Student: What surface does this minibinder cover on its target, a DUF6876 domain-containing protein from Flavobacteriales?

Target: MEKTLIKKTNFMRIKRAKKRNSANTLYDMYKSVEDVYDFKAGYHISQGVFDLTNGEDCDWLLELIVQEQSRLNTEVQNWHLKRIEGENFALYCTNENGEILSEVQDISLRFYFDDLYLLVKKNLICLPIESNIYS

Starting binder: MNLKQVLEKFKEFLEKLVAEGKLSEQAKKELMAFVKEGFKENPEFQNASTVKQAQFIFVLILQFNNKYPGVISDDTLLDLLQHIVDLAKQ

Predicted structure:
């Protein structure tokens, strides 16, 4: 009695809401980075990073990344902020080979996107797409 | 495009969302006012390139959503942000 109706309901639930995208879906909009901004401790941030952190009010993320630099000796770092569930996030740092250099769990964060990749190259924090400009 | 044209295209998209039932008329008015105030308070963007103006509107939409949570649904917000990305590509 319930079999066919249950299947239709499940299909409708699968289509209830659009998935949130990665913040990096802004790739095409920031393909041409013209300006960098001063941040802290001699670090600079790209236009894309400046805009995203101002839009999401998440300067604390950049502060955390800068704080970690004193214990990291790798000039090229991939930082990944990932939603685990709801407002619970984790933050990972890997080197060029994908080896985990730092990991922070249980971050309470209001952030619209499901994930964000940032690149640190020396003293610049930028979006991965923007790194092609600073070869 | 100049700022007037950029804001008109943005307004046209908001009107489309209202017609589709994805955004209330009041939310449209409040978001448009918020964006216009953003350009008034930051005059360096008034004569900027269309790309820079779109990037600024993108930031303002996110700021609006943070200040007034729940006014724009998550699905509608994604449509808005994607529209701005498309506008920046023109």
């Amino acid at each position: 009695m319930e079999k066919t109706l249950i299947k239709k309901t499940n299909f409708m639930r699968i289509k209830r809401a659009k998935k949130r995208n990665s913040a990096n879906t802004l790739y095409d909009m920031y393909k041409s980075v013209e300006d960098v901004y001063d941040f802290k401790a001699g670090y600079h941030i790209s236009q894309g990073v400046f805009d995203l952190t101002n839009g999401e009010d998440c300067d604390w993320l950049l502060e955390l990344i800068v704080q970690e630099q004193s214990r990291l000796n790798t000039e090229v770092q991939n930082w990944h902020l990932k939603r685990i569930e709801g407002e619970n996030f984790a933050l990972y740092c890997t080197n060029e080979n994908g080896e985990i250099l730092s990991e922070v769990q249980d971050i309470s964060l209001r952030f619209y996107f499901d994930d964000l990749y940032l690149l640190v190259k020396k003293n610049l924090i930028c979006l991965p797409i923007e790194s092609n400009i600073y070869s | 495009m100049n700022l007037k044209q950029v804001l008109e295209k943005f307004k046209e998209f908001l009107e489309k969302l209202v017609a589709e039932g994805k955004l209330s008329e009041q939310a449209k008015k409040e978001l448009m006012a918020f964006v216009k105030e953003g350009f008034k308070e930051n005059p360096e963007f008034q004569n900027a390139s269309t790309v820079k103006q779109a990037q600024f509107i993108f930031v303002l939409i996110l700021q609006f959503n943070n200040k007034y949570p729940g006014v724009i649904s998550d699905d509608t917000l994604l449509d808005l942000l994607q529209h701005i990305v498309d506008l920046a590509k023109q």

Tutor: Binder helices 3 and 4 cover a patch of helices and loops, where the target's Leu26, Met29, Tyr112 and Phe113 lie among polar and charged residues. Every structure and binding outcome here comes from computation rather than measurement. Each design modifies the parent sequence, meaning the best so far.

Student: What happens with binder Gln55 to Ser, Asp74 to Asn and Asp75 to Ser?

Tutor: Predicted affinity is lower, so the parent stays. Ser55 hydrogen-bonds to target Asp51 but gives up Met29 and Tyr30. Asn74 loses the salt bridge to target Arg20, and Ser75 leaves target Lys18. Any of these losses could matter.

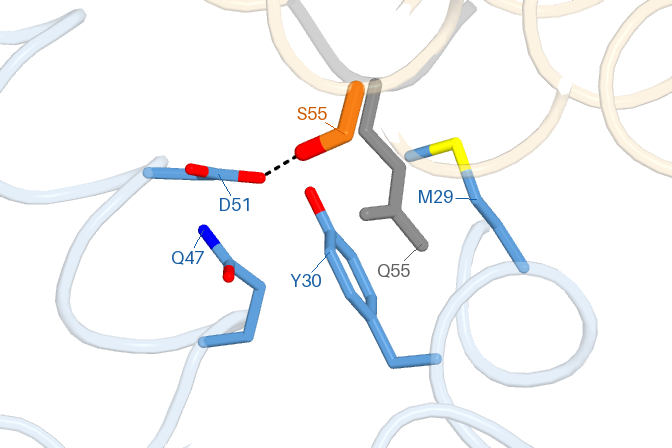
Gln55 to Ser, with the old side chain gray, the new orange, and target Met29, Tyr30, Gln47 and Asp51 blue. Throughout, dashed lines are the polar contacts of just the one model drawn; only those that persist from model to model count as bonds in the text.

Student: And Leu62 to Arg with Lys89 to Arg?

Tutor: The pair is predicted to be neutral and is not kept. Arg62 retains target Gly55 and adds Tyr112 and a Glu56 salt bridge, while Arg89 still pairs with target Asp28. Lost backbone hydrogen bonds to target Tyr112 may offset the gains.

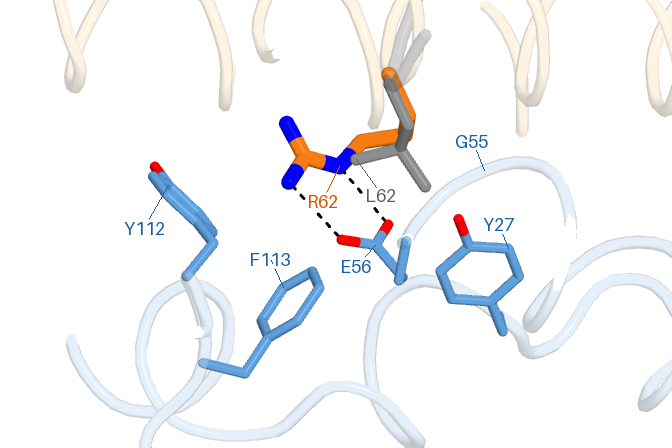
Leu62 to Arg beside target Gly55, Glu56 and Tyr112.

Student: What about Leu77 to Ile?

Tutor: It outperforms in silico and becomes the parent sequence. Both side chains rest against target Tyr112, but binder Leu62 now reaches target Tyr112 and Phe113. Branching nearer the backbone may help neighbouring residues settle.

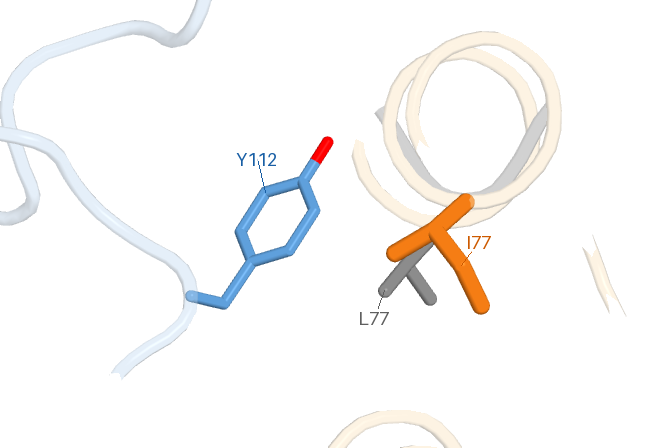
Leu77 to Ile beside target Tyr112.

Student: Leu81 to Phe and Lys89 to Asn?

Tutor: The modelled interaction gets stronger, and both carry forward. Phe81 keeps target Tyr112 and Phe113 but loses Leu26. Asn89 grazes target Asp28, whereas the parent's lysine has no lasting partner. Binder Phe58 gains target Phe113, though these mixed changes offer no clear explanation.

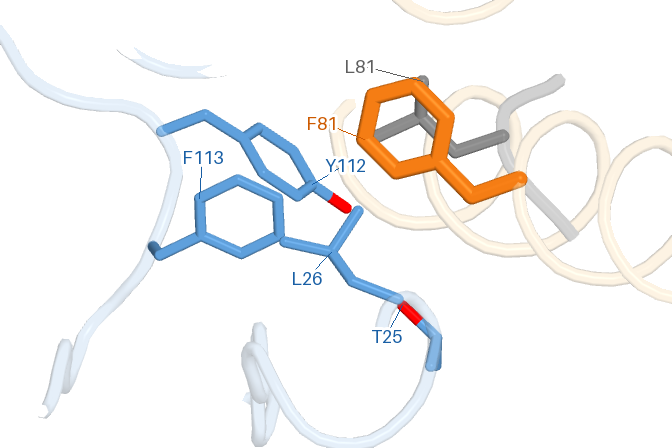
Leu81 to Phe near target Leu26, Tyr112 and Phe113.

Student: How do Gln55 to Arg, Asn66 to Arg and Leu78 to His fare?

Tutor: Predicted affinity is higher, so all three stay. Where Asn66 only brushes target Arg110, arginine hydrogen-bonds to the backbones of target Glu56 and Arg110 and pairs with Glu56's negative charge. His78 adds a hydrogen bond to target Asn21, and Arg55 preserves glutamine's contacts. The added polar bonds plausibly help, but the credit cannot be divided.

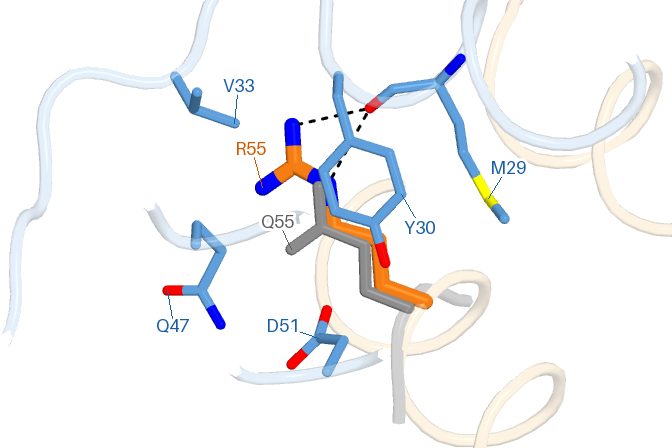
Gln55 to Arg beside target Met29 and Tyr30.

Student: Phe58 to Asp, Ile77 to Leu and Ala88 to Leu?

Tutor: This design underperforms badly in silico and is dropped. No reliable bound arrangement emerges. In the parent, Phe58 nestles against target Leu26, Met29 and Phe113, Ile77 against target Tyr112, and Ala88 against target Met29. Burying a charge in place of Phe58 is a likely, though unisolated, cause.

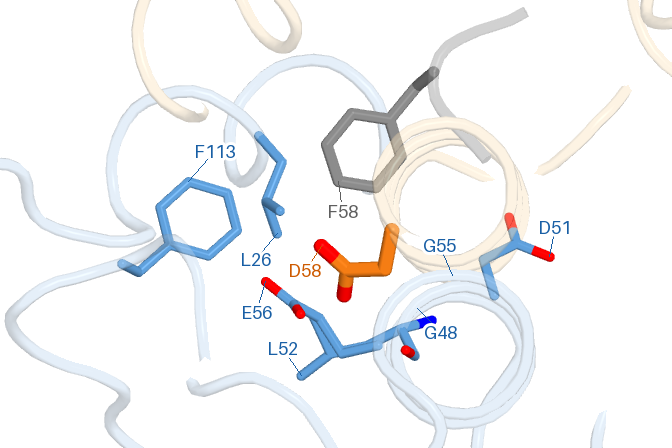
Phe58 to Asp, overlaid on the parent's pose, near target Leu26, Asp51 and Phe113.

Student: What of Arg55 to His, Val59 to Phe and Ile77 to Thr?

Tutor: The modelled interaction gets much weaker, and the parent stands. His55 loses the hydrogen bond to target Met29, Phe59 trades target Asp51 for Gly55, and Thr77 still meets target Tyr112. The binder shifts, losing His78's backbone bond to that tyrosine. Perhaps phenylalanine is too bulky for valine's place.

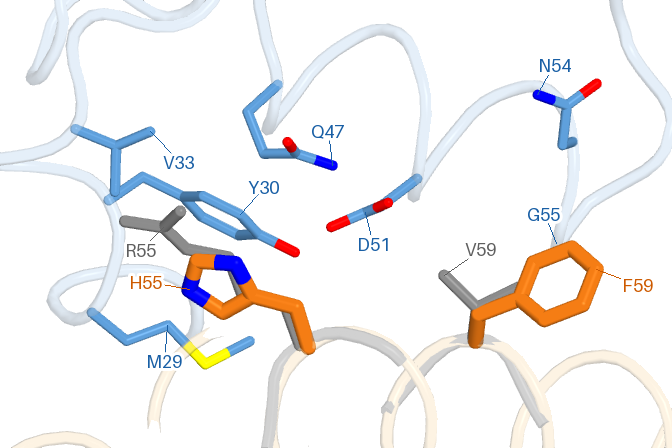
Arg55 to His and Val59 to Phe near target Met29, Tyr30, Asn54 and Gly55.

Student: Ile77 to Trp alone?

Tutor: That replacement is predicted to be deleterious, so isoleucine stays. Tryptophan also touches target Tyr112, but binder Asp74 and His78 lose their backbone hydrogen bonds to it, suggesting that the large ring displaces its neighbours.

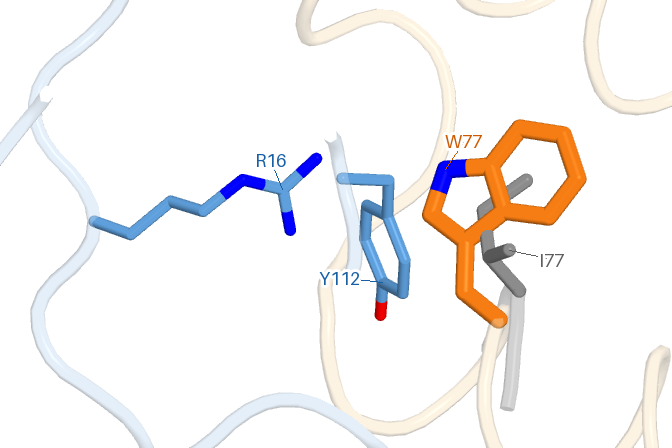
Ile77 to Trp near target Arg16 and Tyr112, with the parent overlaid on the new pose.

Student: Arg55 to Phe, His78 to Leu and Asn89 to Ala?

Tutor: Predicted affinity is lower, and none is kept. Phe55 reaches target Val33 and Gln47 but forfeits the Met29 hydrogen bond. Leu78 touches target Asn21 without histidine's hydrogen bond, Ala89 loses only faint contacts, and the binder moves. Extra nonpolar contact apparently fails to compensate.

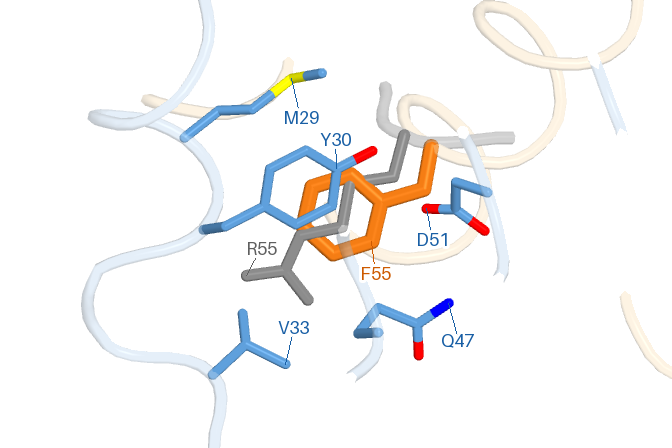
Arg55 to Phe among target Met29, Tyr30, Val33 and Gln47.

Student: What does Arg66 to Glu do?

Tutor: It underperforms in silico, so arginine remains. The salt bridge and hydrogen bonds disappear, and a negative charge now sits near target Glu56. This lone replacement supports a real role for Arg66 in the model, probably including charge complementarity.

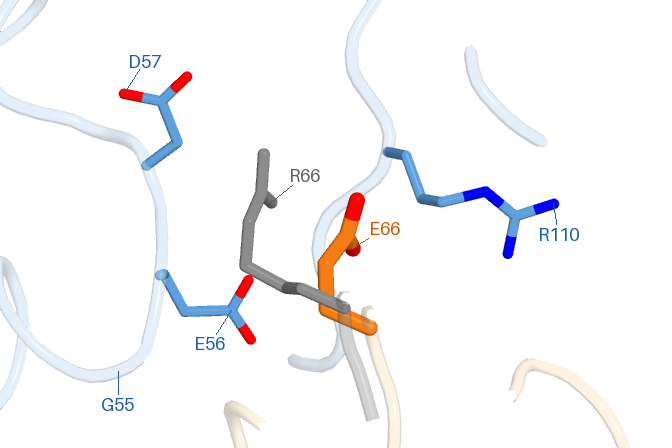
Arg66 to Glu near target Glu56, Asp57 and Arg110.

Student: Val59 to Tyr, Ile77 to Glu and His78 to Ala?

Tutor: Predicted affinity is far lower, leaving the parent unchanged. Tyr59 exchanges target Asp51 and Asn54 for Gly55. Glu77 scarcely reaches target Tyr112, and Ala78 meets target Lys18 instead of bonding to Asn21 and Tyr112. Both helices seem to lose their fit.

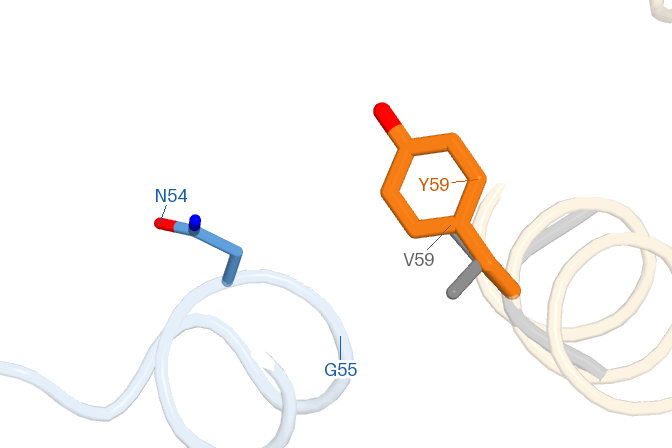
Val59 to Tyr near target Asn54 and Gly55, with the parent overlaid on the new pose.

Student: And Val59 to His with Leu62 to Asn?

Tutor: Together they are predicted to be strongly deleterious and are discarded. The binder cannot be placed with confidence. In the parent, Val59 lies against target Asp51 and Asn54, and Leu62 against target Gly55, Glu56 and Phe113. Polar replacements may suit that close packing poorly.

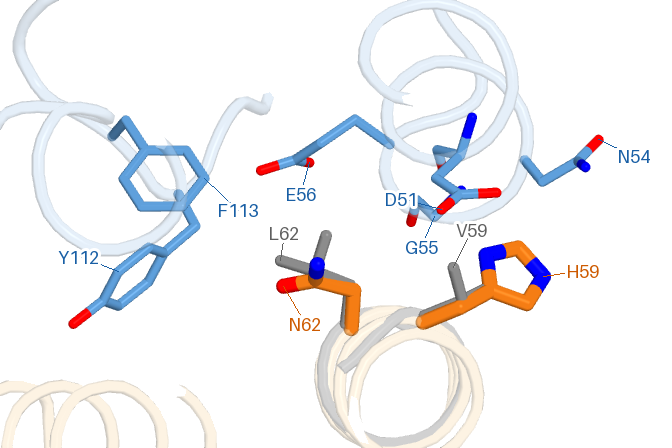
Leu62 to Asn and Val59 to His, overlaid on the parent's pose, near target Asn54, Gly55 and Phe113.

Student: Val51 to Lys, Ile77 to Met and Phe81 to Leu?

Tutor: The modelled interaction gets stronger, making this the parent sequence. Val51 only skims target Met29, whereas lysine forms a salt bridge with target Glu34. Met77 keeps target Tyr112, and Leu81 adds target Thr25 to Tyr112 and Phe113. Phe81 thus appears dispensable, though no single replacement can claim the gain.

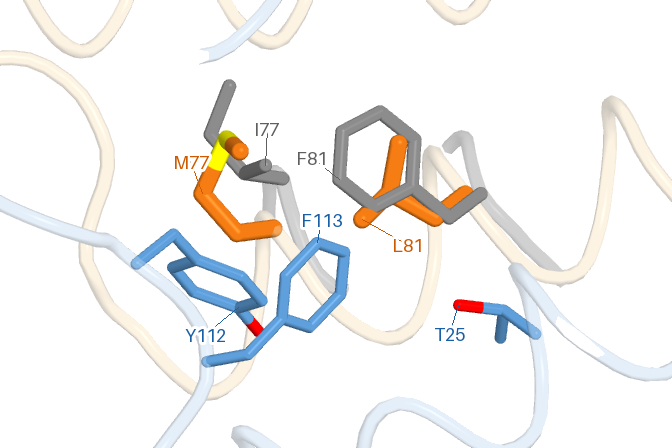
Phe81 to Leu and Ile77 to Met beside target Thr25, Tyr112 and Phe113.

Student: How about Asn65 to Asp?

Tutor: Predicted affinity is about the same, so asparagine stays. Either residue makes only glancing contact with target Tyr112, which may explain the indifference.

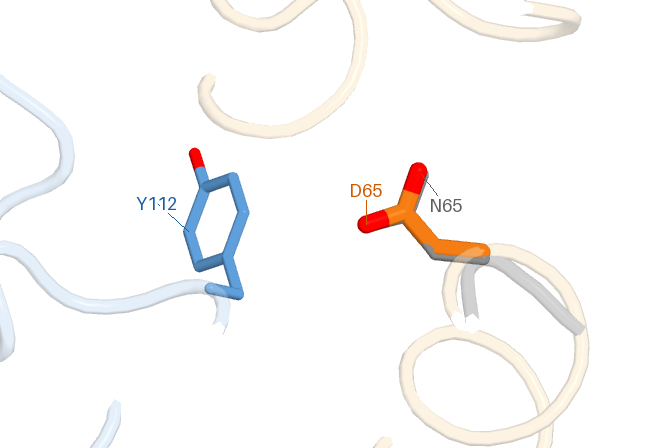
Asn65 to Asp near target Tyr112.

Student: Arg66 to Ser, Asp75 to Tyr and Met77 to Tyr?

Tutor: This design underperforms in silico and is set aside. Serine loses arginine's bonds to target Glu56 and Arg110. Tyr75 touches target Arg20 without aspartate's salt bridge, while Tyr77 retains target Tyr112. The missing charge pairs are plausible causes.

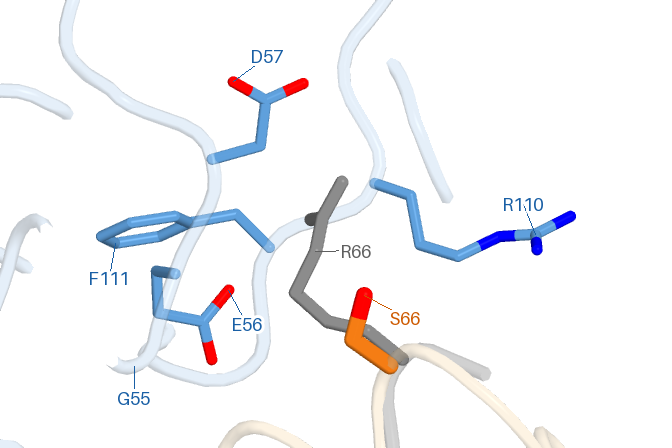
Arg66 to Ser near target Glu56 and Arg110.

Student: Met77 to Val, His78 to Gln and Asn89 to Thr?

Tutor: The combination is predicted to be neutral, so the parent holds. Val77 keeps target Tyr112, Gln78 adds hydrogen bonds to target Ser22 and Tyr112, and Thr89 loses a slight touch on target Asp28. Binder Phe58 loses target Phe113, possibly helping to cancel the gains.

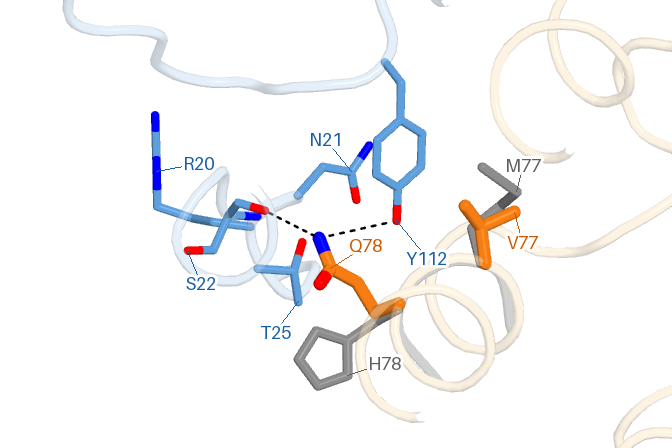
His78 to Gln and Met77 to Val near target Asn21, Ser22 and Tyr112.

Student: Which design is best overall?

Tutor: The one carrying Lys51, Arg55, Arg66, Met77, His78 and Asn89, whose predicted affinity is far higher than the starting binder's.

Its sequence: MNLKQVLEKFKEFLEKLVAEGKLSEQAKKELMAFVKEGFKENPEFQNASTKKQARFIFVLILQFNRKYPGVISDDTMHDLLQHIVDLANQ

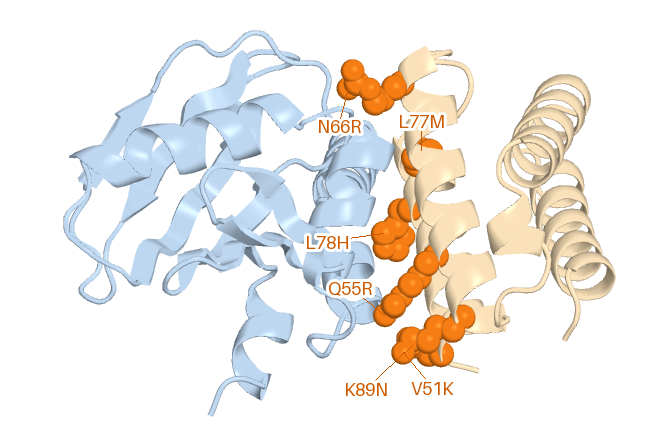
The final complex, with the target pale blue, the binder pale orange, and side chains differing from the start as orange spheres.

Student: So what does this target want from a binder?

Tutor: The predictions favor a nonpolar centre on helix 3: Phe58 against target Leu26, Met29 and Phe113, with compact Val59 and Leu62 alongside. Around it, they favor Lys51 and Arg55 facing target Glu34, and Arg66 facing target Glu56. On helix 4, they favor a moderately sized nonpolar residue at 77 and Leu or Phe at 81 against target Tyr112, backbone bonds from Asp74 and a polar residue at 78 to that tyrosine, and an acid near target Arg20.

They disfavor Glu66 and Trp77 in the binder, each tested alone. Charge at 58, rings at 59 and polar residues at 77 also look risky, though that evidence comes only from combined replacements.